The target is an archaeal Toprim domain-containing protein, possibly just one domain of it.

Target sequence: MDPKETLETLNEIMDEMDKASRIMPIIVEGLKDRMALRSLGINGHIIVLNDGDTILGTCEKLAREWSAVIIFTDWDQKGGELAHALMDAMRSMEISYDSEYRANISALVKKDVKDVEGLPSLMRRMRMLSGGGRAVF

Starting minibinder: SAEVERFIRDLIRIFLRLVARQQARDAEIGAGAPGSLGPRHLARSTRRFLPHLEPAIREEIEAQRRR

A model of the two together, with the target as the first chain:
């Protein structure tokens, strides 16, 4: 897939994820991940995982307000283990979860970035490569 | 307005797709649990979804007015 088509697909996913985030929180690993998503136009609810909480404790807090969440942890080994642990806990507590936004974006970018924090820089580079390459700086 | 109506439709579509995916996932894993696939699961999910809908719509209306 060429960079322009990849970027268009990423933008479509981000637009839908923004709408979804208005009614269900996106779960990320760190503050810089939240900042990255905000810079990409995600303006709904984003919750940063707290190192002081267990996975079950996090899910108990989420279940008090939310019936559904979007899991959006990093694409490295730790992020994948967190995603699976969150999904297992949420399934046991009957919290609905989406993991498809994470998976679909991973399929487009995993060779270039391993964390959510890096996504804005990648998309900026794709924008320059796809036809705006007159001015790199 | 037509933009707000489209926004509402998109939110409802997203919610229903998530519920449908959850039901399919439960069926694949062999979840014979009656509550996870039936009308009661949909009713619980809807009850938890609706309180977030109004603030989201209100914020979208305000955002469009700032344009």
């Amino acid at each position: 897939m060429d960079p322009k088509e990849t970027l268009e697909t990423l933008n479509e996913i981000m637009d839908e994820m923004d709408k979804a985030s208005r009614i269900m929180p996106i779960i990320v690993e760190g503050l810089k991940d939240r900042m990255a998503l905000r810079s990409l136009g995600i303006n709904g609810h984003i919750i940063v995982l707290n190192d002081g909480d267990t996975i079950l404790g996090t899910c108990e807090k989420l279940a008090r307000e939310w019936s559904a969440v979007i899991i959006f942890t990093d694409w490295d080994q730790k992020g994948g283990e967190l995603a699976h642990a969150l999904m297992d806990a949420m399934r046991s507590m009957e919290i609905s979860y989406d993991s498809e936004y994470r998976a679909n974006i991973s399929a487009l970018v995993k060779k270039d970035v391993k964390d959510v924090e890096g996504l804005p820089s990648l998309m900026r580079r794709m924008r320059m490569l796809s036809g705006g390459g007159r001015a790199v700086f | 307005s037509a933009e707000v109506e489209r926004f509402i439709r998109d939110l409802i579509r997203i919610f229903l797709r998530l519920v449908a995916r959850q039901q399919a996932r439960d069926a694949e894993i062999g979840a014979g649990a009656p509550g996870s696939l039936g009308p009661r699961h949909l009713a619980r999910s809807t009850r938890r979804f609706l309180p977030h809908l109004e603030p989201a719509i209100r914020e979208e209306i305000e955002a469009q007015r700032r344009r």

Every structure and outcome described here is computed, and none has been measured.

What does Leu18→Gln/Arg48→Asp/His52→Arg do to the starting binder?

Prediction: It is expected to enhance affinity, and becomes the best design so far. On the binder's first helix, Leu18 lies against target Met24, Ala68 and Ser96. Gln18 still touches Met24 and adds hydrogen bonds to target Ser96 and the Tyr97 backbone, a plausible match for a strand with polar groups available. On the second helix, Arg52 retains the histidine's contacts with target Ile23, Trp66 and the Glu65 backbone, while Asp48 gives up steady contact with target Ser67. No one swap can claim the gain.

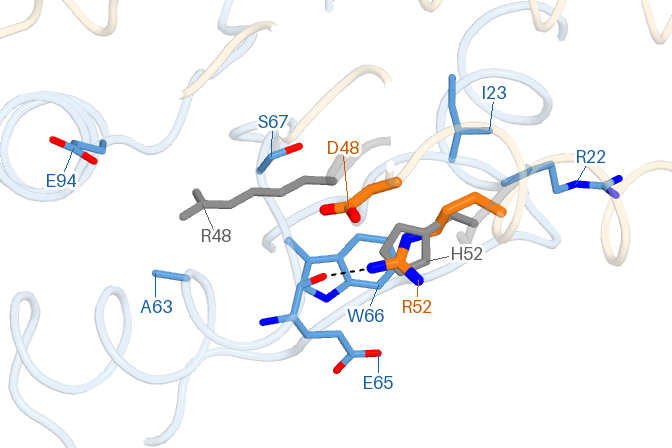
His52→Arg and Arg48→Asp near target Ile23, Glu65, Trp66 and Ser67, with old side chains gray, new ones orange and target residues blue. These views use one predicted model apiece and draw its polar contacts as dashes; a bond that most other predictions lack is treated as absent in the text.

How does Leu11→Met/Leu37→His compare with this design?

Prediction: The variant scores below it. On the first helix, Met11 keeps the leucine's contact with target Lys19 and also reaches target Arg22. In the binder's loop, however, Leu37 rests on target Glu94 and Ser96, and His37 finds no lasting partner. The hydrogen bonds from binder Gln18 disappear too, so a looser hold on the target strand may be the cause.

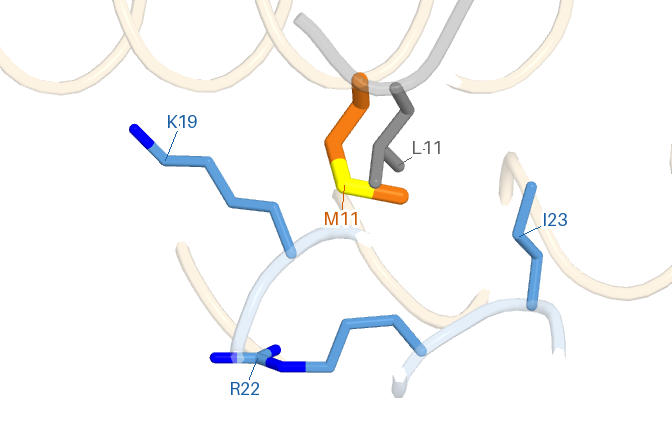
Leu11→Met beside target Lys19, Arg22 and Ile23.

What about Leu11→Trp/Leu37→Asn/Glu60→Asp?

Prediction: This set is strongly disfavored by the calculation. No reliable binding arrangement emerges, so the new contacts are unknown. A bulky tryptophan may not fit against target Lys19, and asparagine lacks the nonpolar surface that Leu37 offers target Glu94 and Ser96. Binder Glu60, on the second helix, only grazes target Arg22 to begin with.

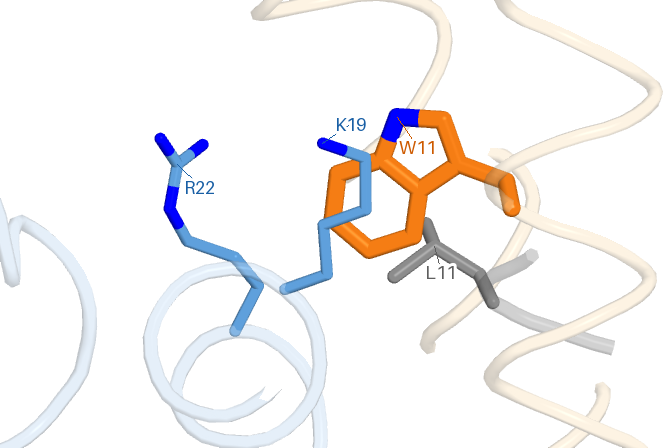
Leu11→Trp with target Lys19 and Arg22.

What happens with two alanines in the second helix, Ser45→Ala/Pro55→Ala?

Prediction: The pair is predicted to be advantageous and is carried forward. The contacts do not explain why: Ala45 trades the serine's hydrogen bond to target Ser67 for a faint touch, and position 55 has no steady partner before or after. Alanine suits a helix better than serine or proline does, so the benefit may lie in the binder's own fold.

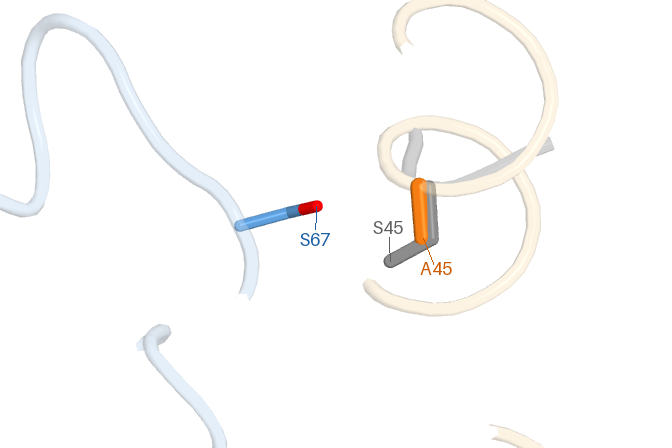
Ser45→Ala next to target Ser67.

Where does Arg25→Ile/Pro34→Trp/Arg44→Ser rank?

Prediction: It scores far below the best design so far. On the first helix, Ile25 touches target Arg91 and Tyr97 but cannot make the arginine's hydrogen bond to the Tyr97 backbone. On the second, Arg44 bonds to the backbone of target Ala63 and Glu94, whereas the short Ser44 holds nothing. In the loop, Trp34 meets target Glu94, where the proline just brushes target Arg91. The added nonpolar contacts seem a poor exchange for backbone hydrogen bonds.

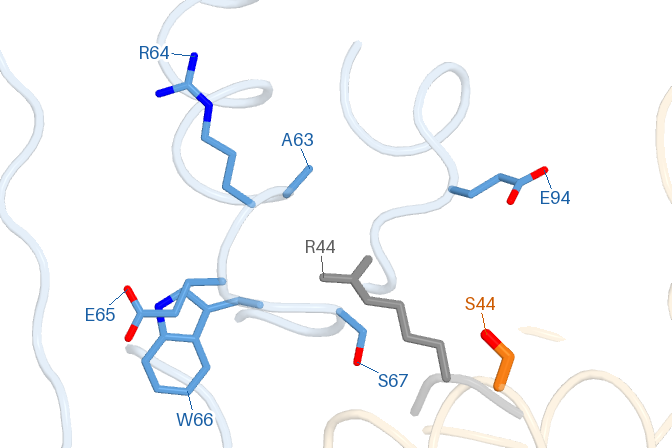
Arg44→Ser with target Ala63, Ser67 and Glu94.

And on the first helix, what is the effect of Arg13→Tyr/Arg25→Glu?

Prediction: The swaps are expected to reduce affinity sharply. Tyr13 loses the arginine's salt bridge to target Glu16 and gains nothing. Glu25 bonds to target Ser96 instead of the Tyr97 backbone, which binder Gln18 also releases. A charged glutamate cannot donate hydrogen bonds to backbone carbonyls as arginine can, though either swap could be responsible.

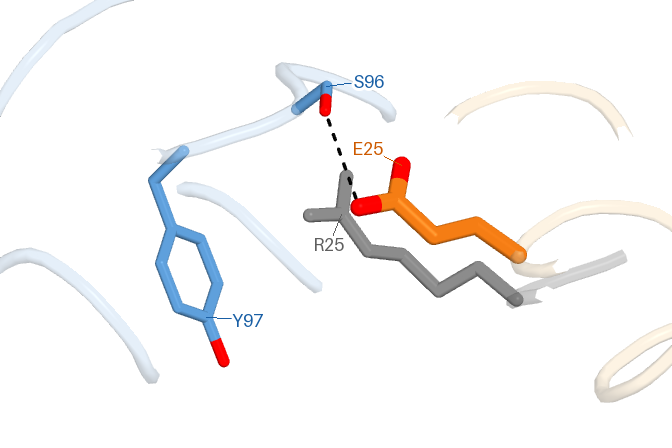
Arg25→Glu near target Ser96 and Tyr97, with the two binders superimposed.

How does the binder fare with Asp10→Trp/Arg40→Leu?

Prediction: The variant is predicted to be very damaging, and the complex cannot be modelled with confidence. Asp10, on the first helix, forms a salt bridge with target Lys19 that tryptophan cannot make. Arg40, on the second, has only marginal contact with target Glu94. Losing charges that complement the target may matter, but that remains an inference.

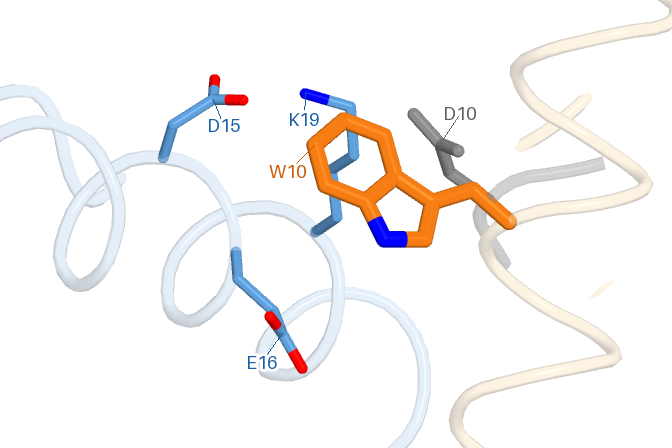
Asp10→Trp facing target Asp15, Glu16 and Lys19.

What follows from Leu11→Trp/Gln18→Glu?

Prediction: The pair ranks far below the best design so far, with no dependable placement on the target. Gln18 bonds to target Ser96 and the Tyr97 backbone. Glutamate has nearly the same shape, but lacks the amide donor and would bring negative charge near target Asp98. Trp11, replacing the leucine against target Lys19, also appears in an earlier heavy loss, so Glu18 cannot be singled out.

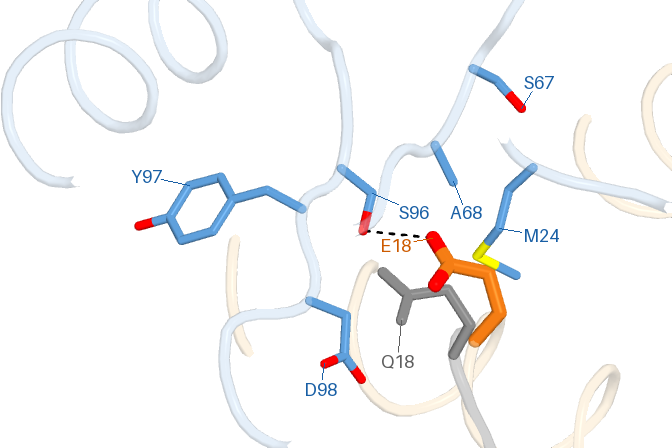
Gln18→Glu among target Met24, Ser96, Tyr97 and Asp98.

What does the calculation make of Gln18→Asn/Asp48→His/Arg52→His?

Prediction: The swaps are predicted to be tolerated, scoring about level, and are not kept. The shorter Asn18 still touches target Met24 but loses both hydrogen bonds to the strand. His52 lies against target Ile23, Glu65 and Trp66 without the arginine's salt bridge and backbone bond to Glu65. Meanwhile His48 bonds to the backbone of target Glu65 and Ser67, where aspartate hardly makes contact. Gains and losses may cancel.

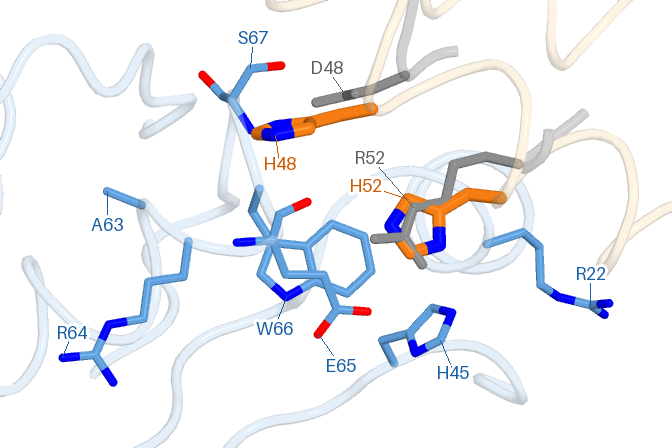
Arg52→His and Asp48→His along target Glu65, Trp66 and Ser67.

What comes of Gln22→Asp/Ile57→Val?

Prediction: This variant is predicted to bind more tightly and becomes the best design so far. On the first helix, Asp22 accepts a hydrogen bond from target Ser96, which the glutamine simply leans against. Binder Arg25 moves from target Tyr97 to the Met90 backbone, despite coming close to the positive target Arg91. Position 57, on the second helix, makes no steady contact with either side chain. Asp22 is the likelier contributor, but is not tested alone.

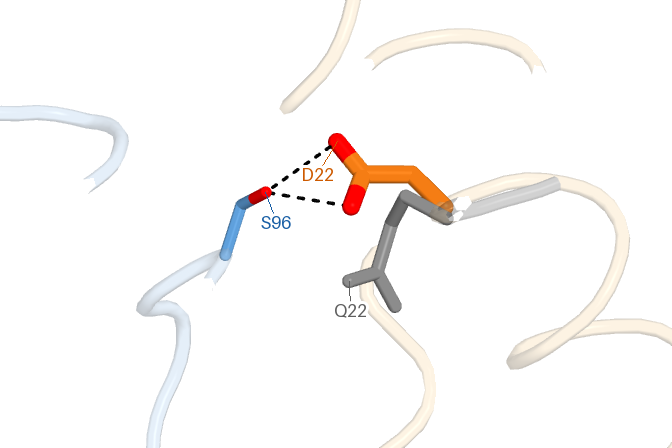
Gln22→Asp beside target Ser96.

What if two positions return to their starting residues, through Asp22→Gln/Arg52→His?

Prediction: The variant is disfavored by the calculation. Gln22 also bonds to target Ser96 here, so that bond alone cannot explain the difference. His52 stays against target Ile23 and Trp66 but lacks the arginine's bond to the Glu65 backbone, and binder Arg25 returns from target Met90 to Tyr97. This time no His48 is present to supply other backbone bonds, which may be why the change costs something.

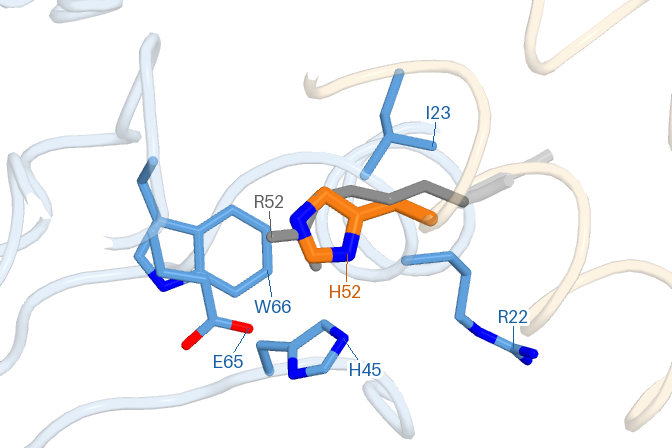
Arg52→His near target Ile23, Glu65 and Trp66.

How do the neighboring swaps Arg44→Gln/Ala45→Pro turn out?

Prediction: They are expected to reduce affinity. Gln44 bonds to the backbone of target Glu94, giving up the arginine's hold on target Ala63 and Ser67. Position 45 gains a backbone hydrogen bond to target Ser67, but binder Arg25 loses its bonds to target Met90 and Ile95. Glutamine's shorter reach and proline's tendency to distort a helix are both possible causes.

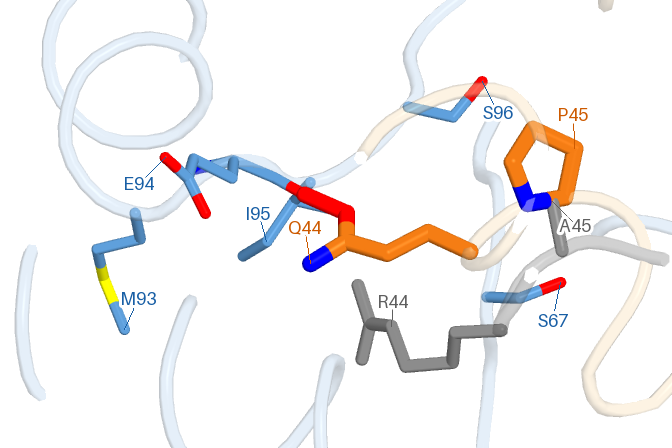
Arg44→Gln and Ala45→Pro near target Ser67, Glu94 and Ser96, with the two binders superimposed.

What is the result of Phe7→Leu/Ile14→Thr/Glu60→Ile?

Prediction: The calculation heavily disfavors the variant and gives no trustworthy complex. On the first helix, Phe7 covers target Lys19, and Ile14 nestles among target Glu16, Lys19 and Ala20. Leucine is smaller than phenylalanine, and threonine is more polar than isoleucine, so both probably erode the nonpolar contact with the target helix. Binder Glu60 offers only a glancing contact with target Arg22 to lose.

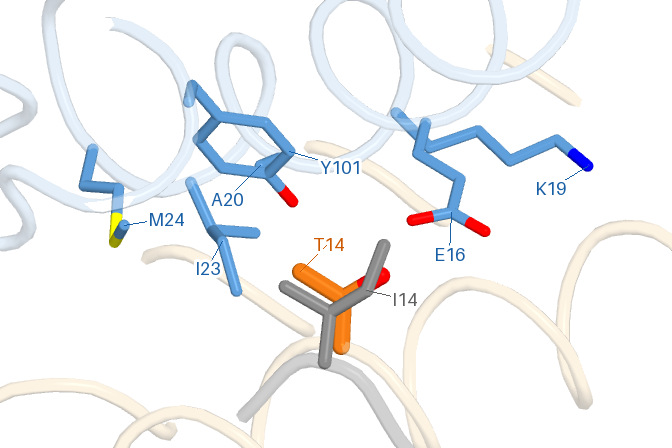
Ile14→Thr with target Glu16, Lys19 and Ala20.

Where does Arg44→Met/Arg52→Glu leave the binder?

Prediction: It scores far lower, and its position on the target becomes uncertain. The two arginines donate hydrogen bonds to the backbone of target Ala63 and Glu65, respectively. Methionine has length but no donor, and glutamate would set a negative charge near Glu65. The second helix probably loses much of its grip.

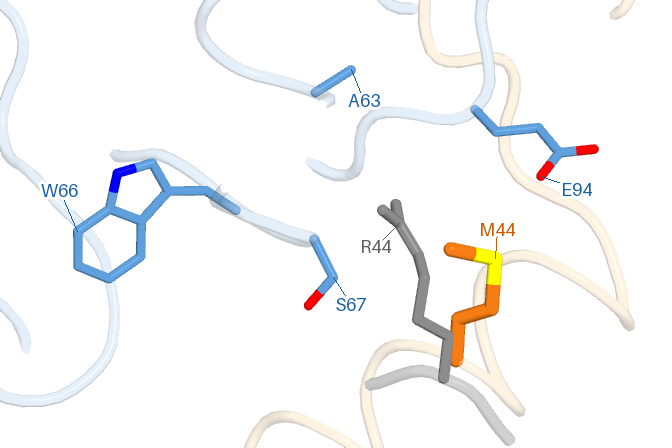
Arg44→Met near target Ala63, Trp66, Ser67 and Glu94, with the variant overlaid on the earlier design.

What changes with Phe15→Lys/Leu37→Val?

Prediction: The variant is predicted to bind much more weakly. The binder shifts, and the shorter Val37 loses the leucine's contacts with target Glu94, Ile95 and Ser96. Binder Arg17 also releases target Tyr101. Position 15, on the first helix, scarcely meets the target, skimming Ile23 as phenylalanine and Ser96 as lysine. Any harm from that swap may come from placing charge in the binder's own packing.

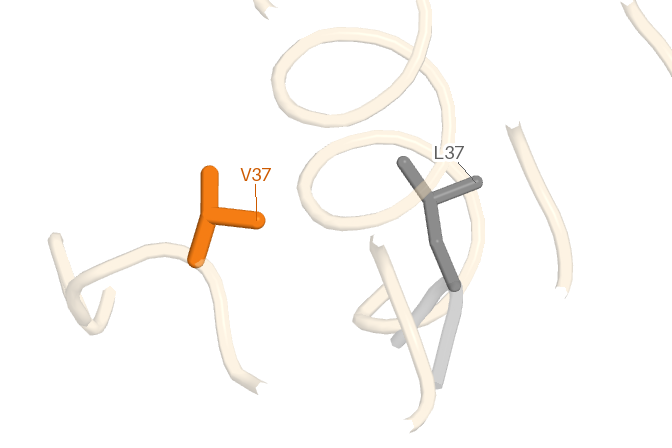
Leu37→Val with the two binders superimposed and no target residue close enough to be drawn.

How does Ala45→Leu/Glu59→Asn compare?

Prediction: It scores below the best design so far. Leu45 presses on target Ser67 and Ser96, a fuller contact than alanine makes, while Asn59, further along the second helix, drops the glutamate's faint contact with target Arg22. Binder Arg25 loses its bonds to the backbone of target Met90 and Ile95, and binder Leu37 leaves Ile95. The extra bulk may nudge these neighbors out of place.

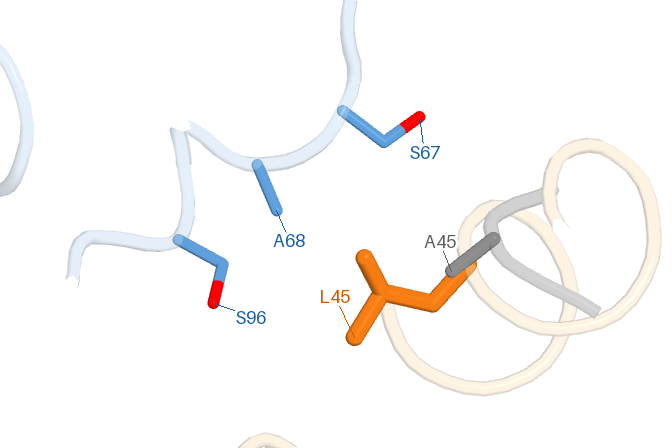
Ala45→Leu beside target Ser67, Ala68 and Ser96.

The best design overall carries Leu18→Gln/Gln22→Asp/Ser45→Ala/Arg48→Asp/His52→Arg/Pro55→Ala/Ile57→Val. It scores far above the start, and its interface is predicted with confidence.

Final sequence: SAEVERFIRDLIRIFLRQVARDQARDAEIGAGAPGSLGPRHLARATRDFLPRLEAAVREEIEAQRRR

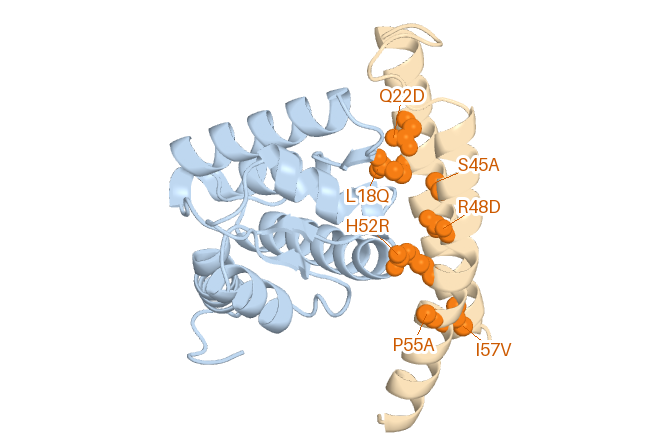
The whole final complex, with the target pale blue, the binder pale orange and side chains that differ from the start as orange spheres.

So what does this target want from a binder? With the caution that every swap is tested in company, the predictions favor nonpolar side chains against the target helix that runs through Lys19 and Ile23, supplied by binder Phe7, Leu11, Ile14 and Phe49. Complementary charges flank them, with binder Asp10, Arg17 and Arg21 meeting target Lys19, Glu16 and Asp98.

Around target Ser96, the predictions favor hydrogen bonding from binder Gln18 and Asp22, with binder Leu37 packed alongside. Long donors at binder positions 25, 44 and 52, all arginines, reach the target backbone around Met90 to Ile95 and Ala63 to Glu65. Alanine appears to suit binder positions 45 and 55.

The calculations disfavor variants that put tryptophan at binder position 10 or 11, shrink the nonpolar residues at 7 and 14, replace Leu37, Arg25 or Arg44, or bring glutamate to 18 or 52.